Designing a nanobody against a CD3324 family protein

A glutamate projects from a helix of the CD3324 family protein of an uncultured Acetatifactor species, with a lysine one turn behind it and another glutamate one turn ahead. This charged stretch adjoins small residues and a leucine and tyrosine pair, together forming the site for a 115-residue nanobody.

Target sequence, possibly one domain of the protein: MPGGNGRKHKNAQDILPDRLLRELQRYVSGETLYIPSAEPKKPWGETSGARAYYKKRNAEIRESHQAGADAESLTELYHLSLDSIRKILR

Starting nanobody: QVQLQESGGGLVQAGGSLRLSCAVSGISVSTVNMYWYRQAPGKQRELVAIILRDGDTPYADSAKGRFTISRDNTKNTVYLQMDNLKPEDTAVYYCNAYHEGIAYWGQGTQVTVSS

Every structure and outcome here is computed, and none is measured. Numbering runs sequentially along each chain and follows no antibody scheme. Mutations are always in the binder, and each round modifies, and is compared with, the baseline, the best design so far.

Problem: In round 1, the binder's Leu52, in CDR2, rests against target Glu60. What does the isomeric swap p.Leu52Ile do?

Solution: Predicted affinity increases, and Ile52 enters the baseline. It still lies against Glu60. Elsewhere, binder Asn33 gains a hydrogen bond to target Glu63, binder Asp56 approaches the like-charged Glu60, and binder Tyr37 leaves target Gly68. A small resettling of the interface may explain the gain.

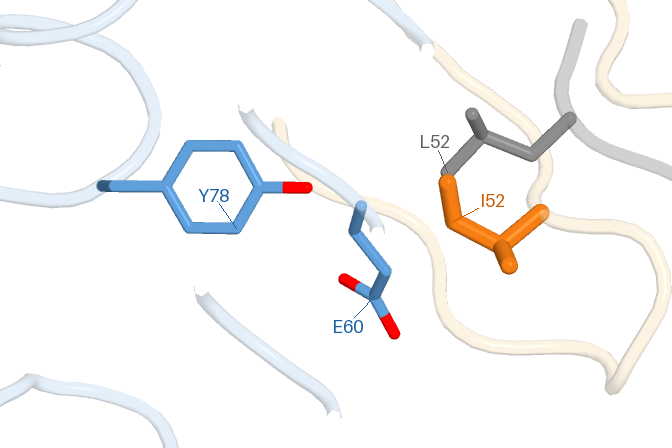
The mutation p.Leu52Ile near target Glu60 and Tyr78, with the old side chain gray, the new one orange and target residues blue. Dashes in these pictures mark polar contacts in a single prediction; the text follows the consensus of the predictions, so the two can differ.

Problem: Binder Asn33 in CDR1 hydrogen bonds to target Glu63, while in CDR2 Ile52 touches Glu60 and Arg53 forms a salt bridge with Glu63. How do p.Asn33Tyr, p.Ile52Arg and p.Arg53Tyr fare together in round 2?

Solution: Predicted affinity decreases sharply, and no reliable complex emerges. Both partners of Glu63 change at once, a plausible cost, but no single mutation can be blamed.

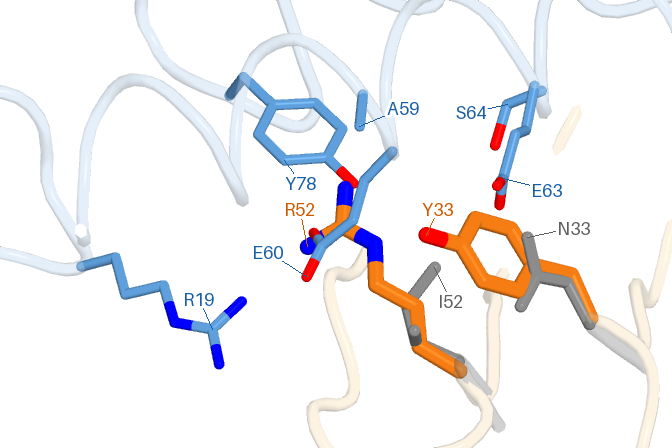
The mutations p.Ile52Arg and p.Asn33Tyr beside target Glu60, Glu63 and Ser64.

Problem: Round 3 combines p.Ile50Val, p.Asp54Glu and p.Asn96Met. In CDR2, Ile50 lies on target Leu77, and Asp54 pairs with target Lys56 while near Glu60; Asn96 in CDR3 grazes Ala67. What follows?

Solution: There is a large decrease in predicted affinity, with no dependable binding mode. The shorter valine may cover Leu77 less well, though the three effects cannot be separated.

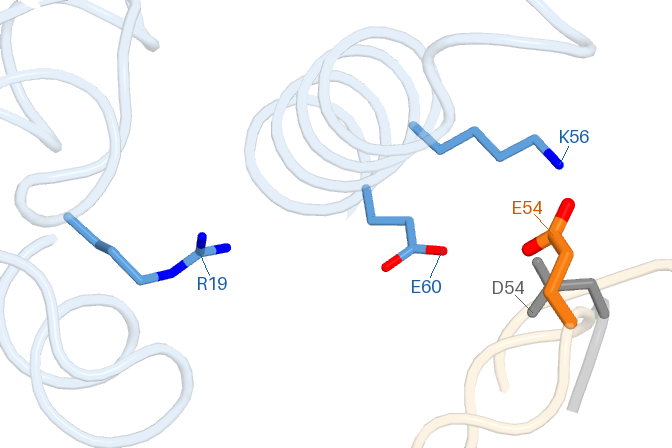
The mutation p.Asp54Glu with target Lys56 and Glu60.

Problem: Round 4 tests p.Asn33Ile alone. What happens when the hydrogen bond partner of target Glu63 becomes a hydrocarbon?

Solution: Predicted affinity decreases, so Asn33 stays. Isoleucine touches Glu63 but cannot donate a side-chain hydrogen bond, which probably leaves the carboxylate less well satisfied.

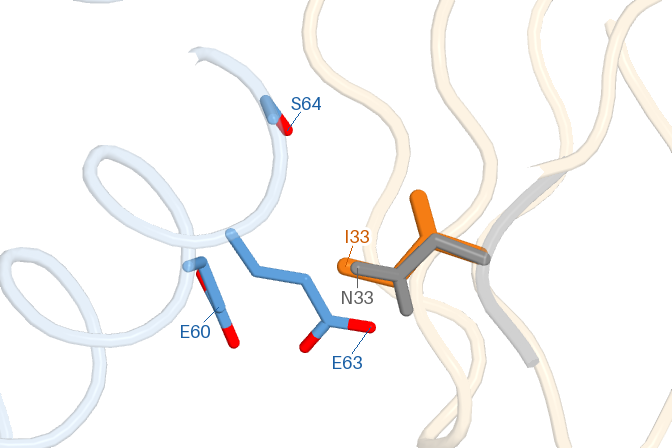
The mutation p.Asn33Ile facing target Glu60, Glu63 and Ser64.

Problem: Round 5 changes CDR2 with p.Ile52Val, p.Asp54Ser and p.Tyr59Trp. The old residues respectively touch target Glu60, pair with Lys56, and brush Glu76 and Leu77. Where does this lead?

Solution: The modelled placement becomes uncertain, and predicted affinity decreases steeply. Less surface against Glu60, a lost charge and a larger ring could each contribute.

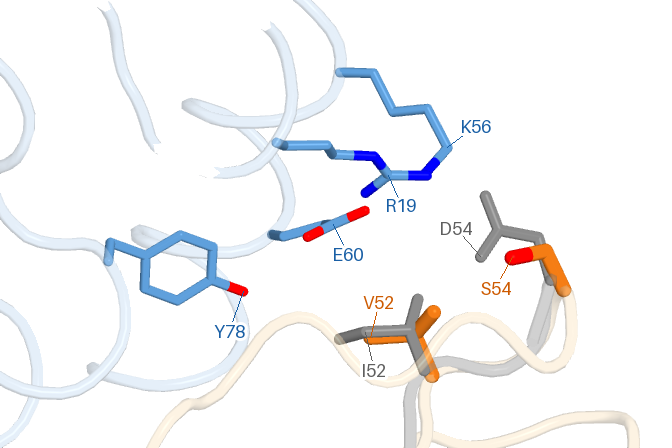
The mutations p.Ile52Val and p.Asp54Ser near target Lys56, Glu60 and Tyr78.

Problem: Binder Asp56, in CDR2, sits close to target Glu60, and both are negative. What does p.Asp56Tyr bring in round 6?

Solution: It brings a large decrease in predicted affinity. The tyrosine only skims target Glu60 and Tyr78, so the ring apparently finds no good fit. Removing a repulsion does not guarantee a gain.

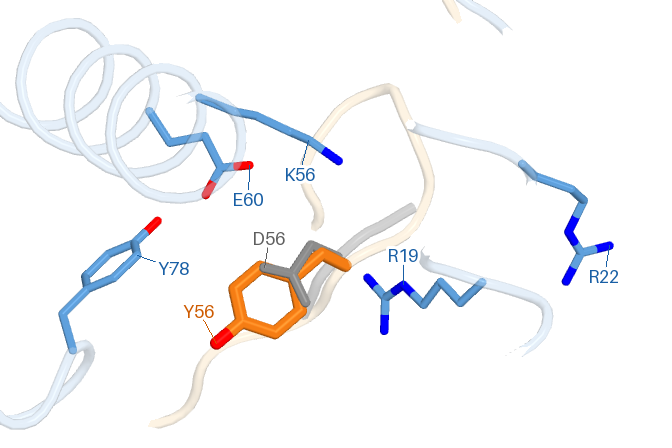
The mutation p.Asp56Tyr among target Lys56, Glu60 and Tyr78.

Problem: Round 7 applies p.Arg53Ser to the CDR2 arginine that forms a salt bridge with target Glu63. How does the design respond?

Solution: Predicted affinity decreases greatly, leaving no trustworthy arrangement. Serine is short and neutral, so this baseline likely depends on arginine's reach or charge.

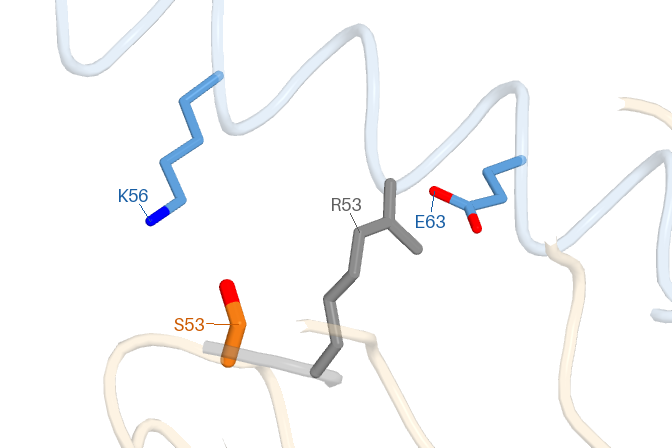
The mutation p.Arg53Ser with target Lys56 and Glu63.

Problem: Binder Tyr98, in CDR3, lies across target Gln66 and Ala67. What is the effect of p.Tyr98Ile in round 8?

Solution: The chains no longer dock convincingly, and predicted affinity decreases heavily. A compact, branched side chain probably cannot cover this helix end as a flat ring does.

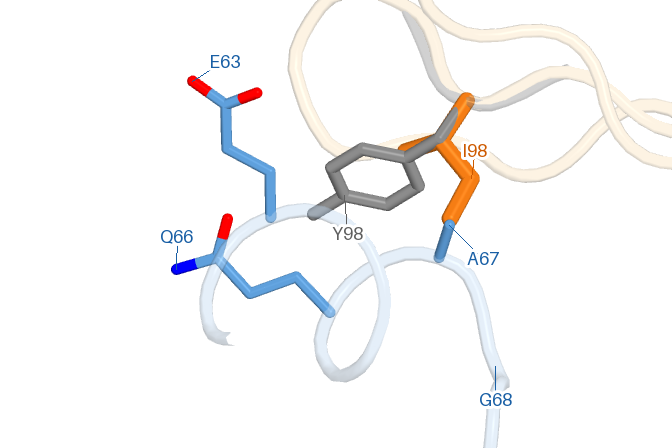
The mutation p.Tyr98Ile beside target Gln66 and Ala67.

Problem: Binder Tyr35, in CDR1, hydrogen bonds to target Ser64 and presses on Ser64 and Ala67. What comes of p.Tyr35Ala in round 9?

Solution: Predicted affinity decreases by a wide margin, with no settled complex. Alanine lacks both hydroxyl and ring, and likely leaves a gap over these small target residues.

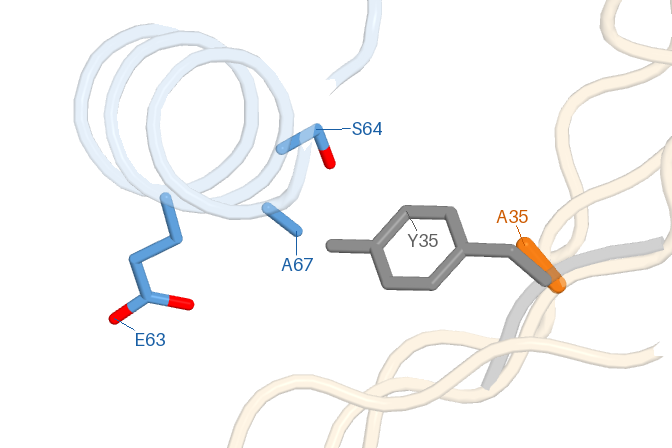
The mutation p.Tyr35Ala opposite target Ser64 and Ala67.

Problem: Round 10 introduces p.Tyr59Glu in CDR2, where the tyrosine makes only glancing contact with target Glu76 and Leu77. Does it matter?

Solution: A steep decrease in predicted affinity follows, and the docking is unreliable. Such light contacts do not explain it; added negative charge near Glu76, or lost support for the binder's own loop, might.

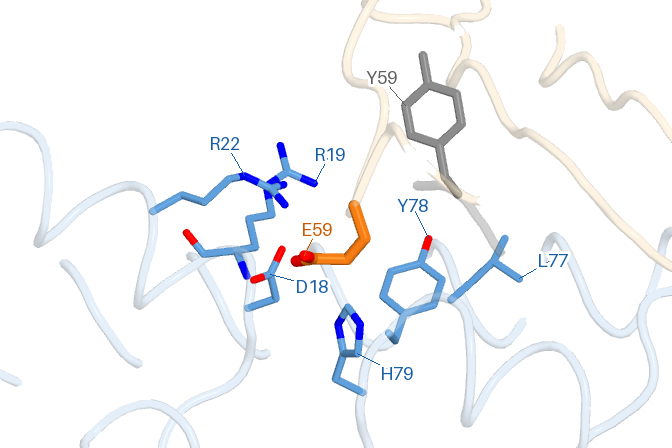
The mutation p.Tyr59Glu near target Leu77, Tyr78 and His79.

Problem: Ala103, in the binder's CDR3, just reaches target Ala67. What does the added hydroxyl of p.Ala103Ser do in round 11?

Solution: Predicted affinity increases, and Ser103 joins Ile52 in the baseline. Serine touches Ala67 just as lightly, so the contacts offer no explanation.

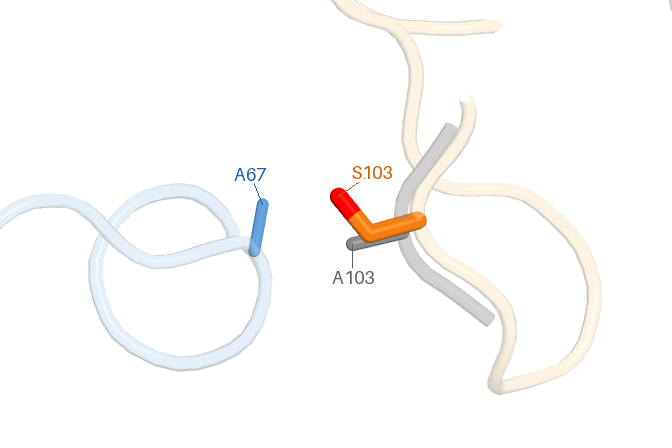
The mutation p.Ala103Ser next to target Ala67.

Problem: Round 12 returns to the ring lying on target Gln66 and Ala67. How does p.Tyr98Leu compare?

Solution: Predicted affinity decreases, and tyrosine is kept. Leucine holds both contacts, and binder Tyr37 and Asn96 gain hydrogen bonds to the backbone of target Ala69 and Ala67, respectively. However, binder Asn33 loses its bond to Glu63 and Asp56 stops resting on Glu60. Leucine seems a partial substitute that shifts the interface.

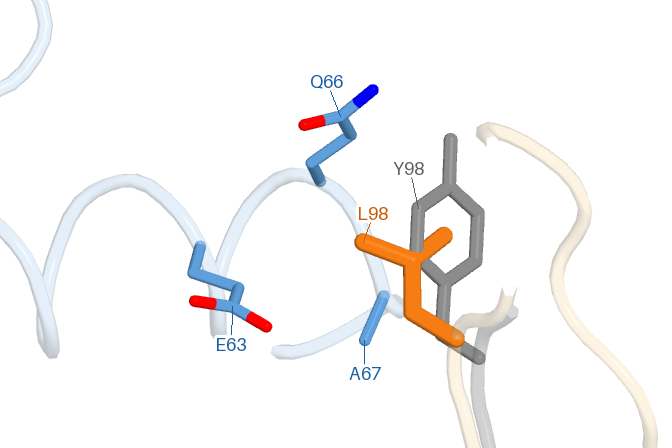
The mutation p.Tyr98Leu with target Glu63, Gln66 and Ala67.

Problem: Round 13 makes p.Tyr35Ile, p.Arg53Met and p.Pro58Met. Tyr35 engages target Ser64 and Ala67, Arg53 pairs with Glu63, and Pro58 in CDR2 sits on Leu77 and Tyr78. What results?

Solution: Predicted affinity decreases drastically, and no credible complex forms. This fits the earlier losses at positions 35 and 53, so it says little about Pro58 itself.

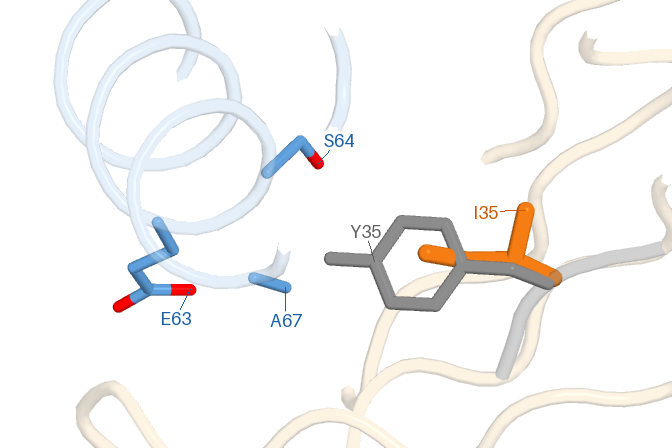
The mutation p.Tyr35Ile facing target Ser64 and Ala67.

Problem: Binder Ser103 sits at the rim, in faint contact with target Ala67. What does p.Ser103Arg do in round 14?

Solution: The decrease in predicted affinity is large, and the binder's position becomes unclear. Since alanine and serine both fit, arginine may be too bulky here.

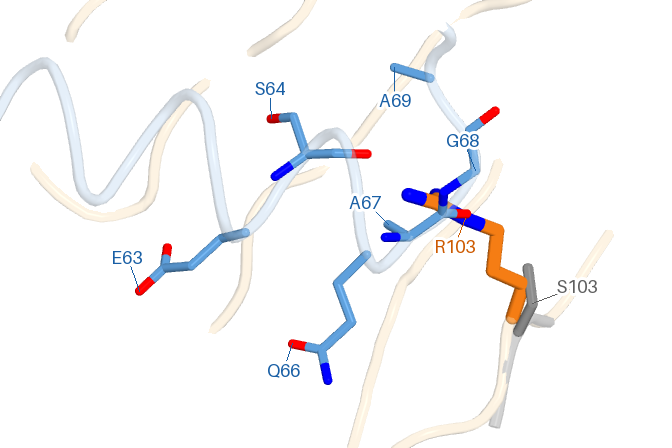
The mutation p.Ser103Arg near target Gln66, Ala67 and Gly68.

Problem: Round 15 combines p.Ile52Tyr, p.Asp54Glu and p.Asn96Gln. Ile52 rests on target Glu60, Asp54 bridges to Lys56 while close to Glu60, and Asn96 grazes Ala67. How does the trio fare?

Solution: Predicted affinity increases, and all three enter the baseline. Tyr52 still lies on Glu60 and adds hydrogen bonds to its backbone and to target Ser64 and Tyr78. Gln96 bonds to the backbone of Ala67, and binder Asp61 gains a bond to target His79. Glu54 has no stable target contact, and binder Asp56 now pairs with Lys56. The new hydrogen bonds plausibly help, though no mutation is isolated. Notably, p.Asp54Glu also appears in round 3, so one combination cannot condemn its members.

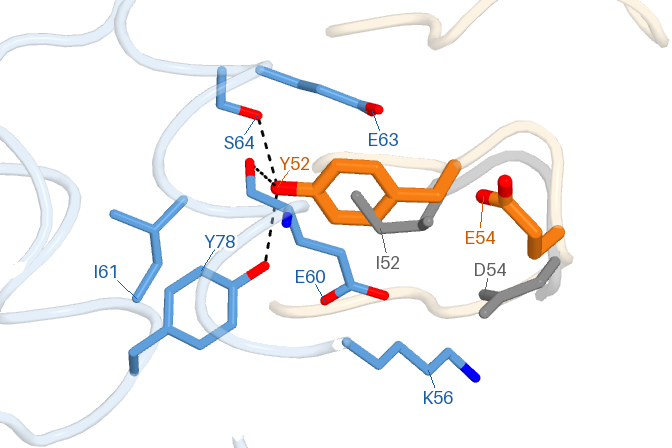
The mutations p.Ile52Tyr and p.Asp54Glu with target Lys56, Glu60, Ser64 and Tyr78.

Problem: In round 16, Tyr98 still covers target Gln66 and Ala67. What happens with p.Tyr98Arg?

Solution: Predicted affinity decreases sharply, with no well-defined complex. A flexible, charged chain probably suits this uncharged patch poorly, and tyrosine outperforms every replacement tried.

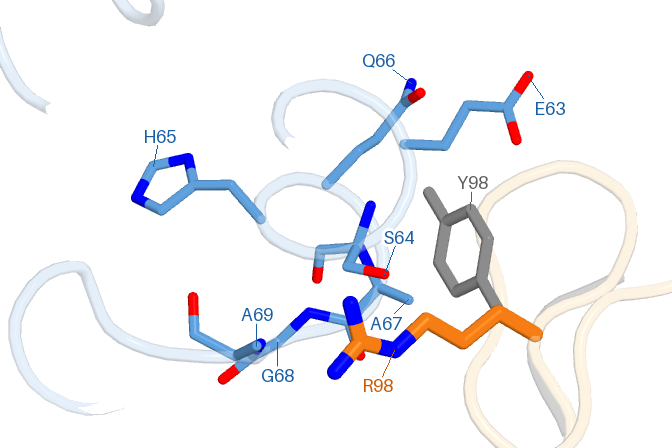
The mutation p.Tyr98Arg beside target Gln66 and Ala67.

Problem: Binder Asp56 forms a salt bridge with target Lys56 while resting against the like-charged Glu60. What does p.Asp56Asn change in round 17?

Solution: Predicted affinity is essentially unchanged, and the baseline keeps aspartate. Asparagine still rests on Glu60 and now hydrogen bonds to it. That bond and the relieved repulsion may offset the lost salt bridge.

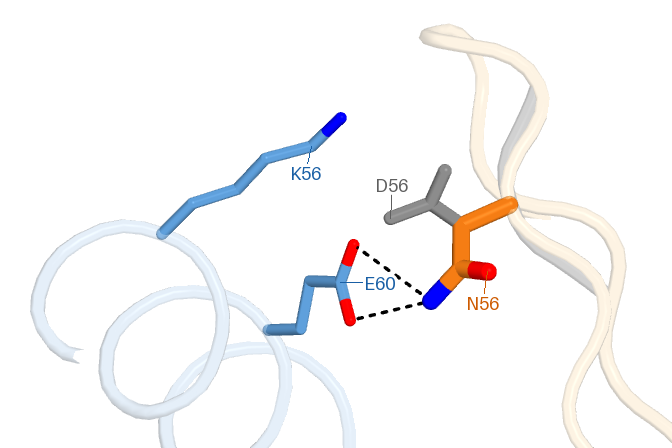
The mutation p.Asp56Asn with target Lys56 and Glu60.

Problem: Round 18 tries p.Asp56Thr at the same spot by target Lys56 and Glu60. How does this neutral residue do?

Solution: Predicted affinity decreases greatly, and no firm placement is found. Because asparagine is tolerated, lost charge alone is an unlikely cause. Together with the tyrosine result, this suggests that the shape shared by aspartate and asparagine matters.

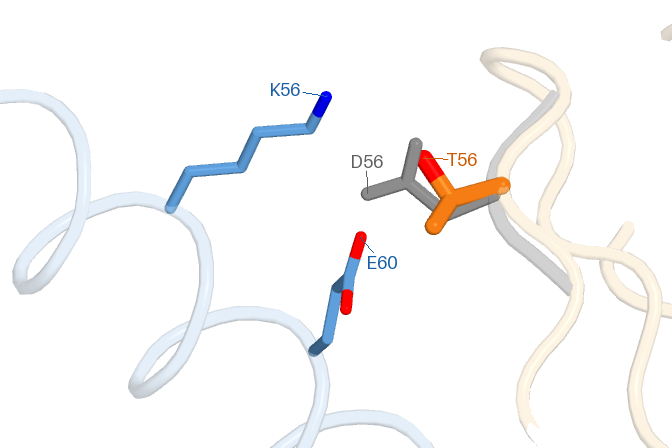
The mutation p.Asp56Thr with target Lys56 and Glu60.

The best design overall comes from round 15 and differs from the start by p.Leu52Tyr, p.Asp54Glu, p.Asn96Gln and p.Ala103Ser. Its predicted affinity is far higher than the start's, and its interface is modelled with confidence.

Final nanobody: QVQLQESGGGLVQAGGSLRLSCAVSGISVSTVNMYWYRQAPGKQRELVAIIYREGDTPYADSAKGRFTISRDNTKNTVYLQMDNLKPEDTAVYYCQAYHEGISYWGQGTQVTVSS

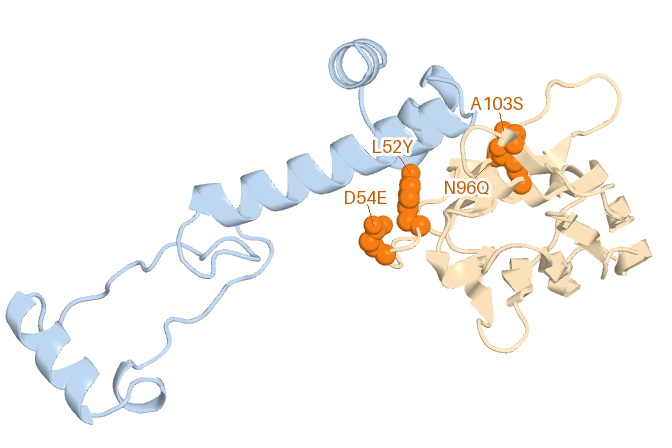
The whole final complex, with the target pale blue, the binder pale orange and side chains that differ from the start as orange spheres.

Against this target, the predictions favor binder tyrosines along the helix: Tyr35 over target Ser64 and Ala67, Tyr98 over Gln66 and Ala67, and Tyr52 on Glu60, the last as part of a combination with Glu54 and Gln96. They favor polar partners nearby, with Asn33 for target Glu63, Gln96 for the Ala67 backbone, and aspartate or asparagine at binder position 56. Binder Leu47, Ile50 and Pro58 cover the nonpolar patch around target Leu77, and Asp61 meets Glu76 and His79, though none of these four is tested alone.

The predictions also favor a small residue at 103, preferably serine, and keeping Tyr59 and Arg53, although Arg53's salt bridge is not among the final contacts. They disfavor trading the rings at 35 or 98 for nonaromatic side chains, and placing isoleucine at 33, tyrosine or threonine at 56, glutamate at 59 or arginine at 103.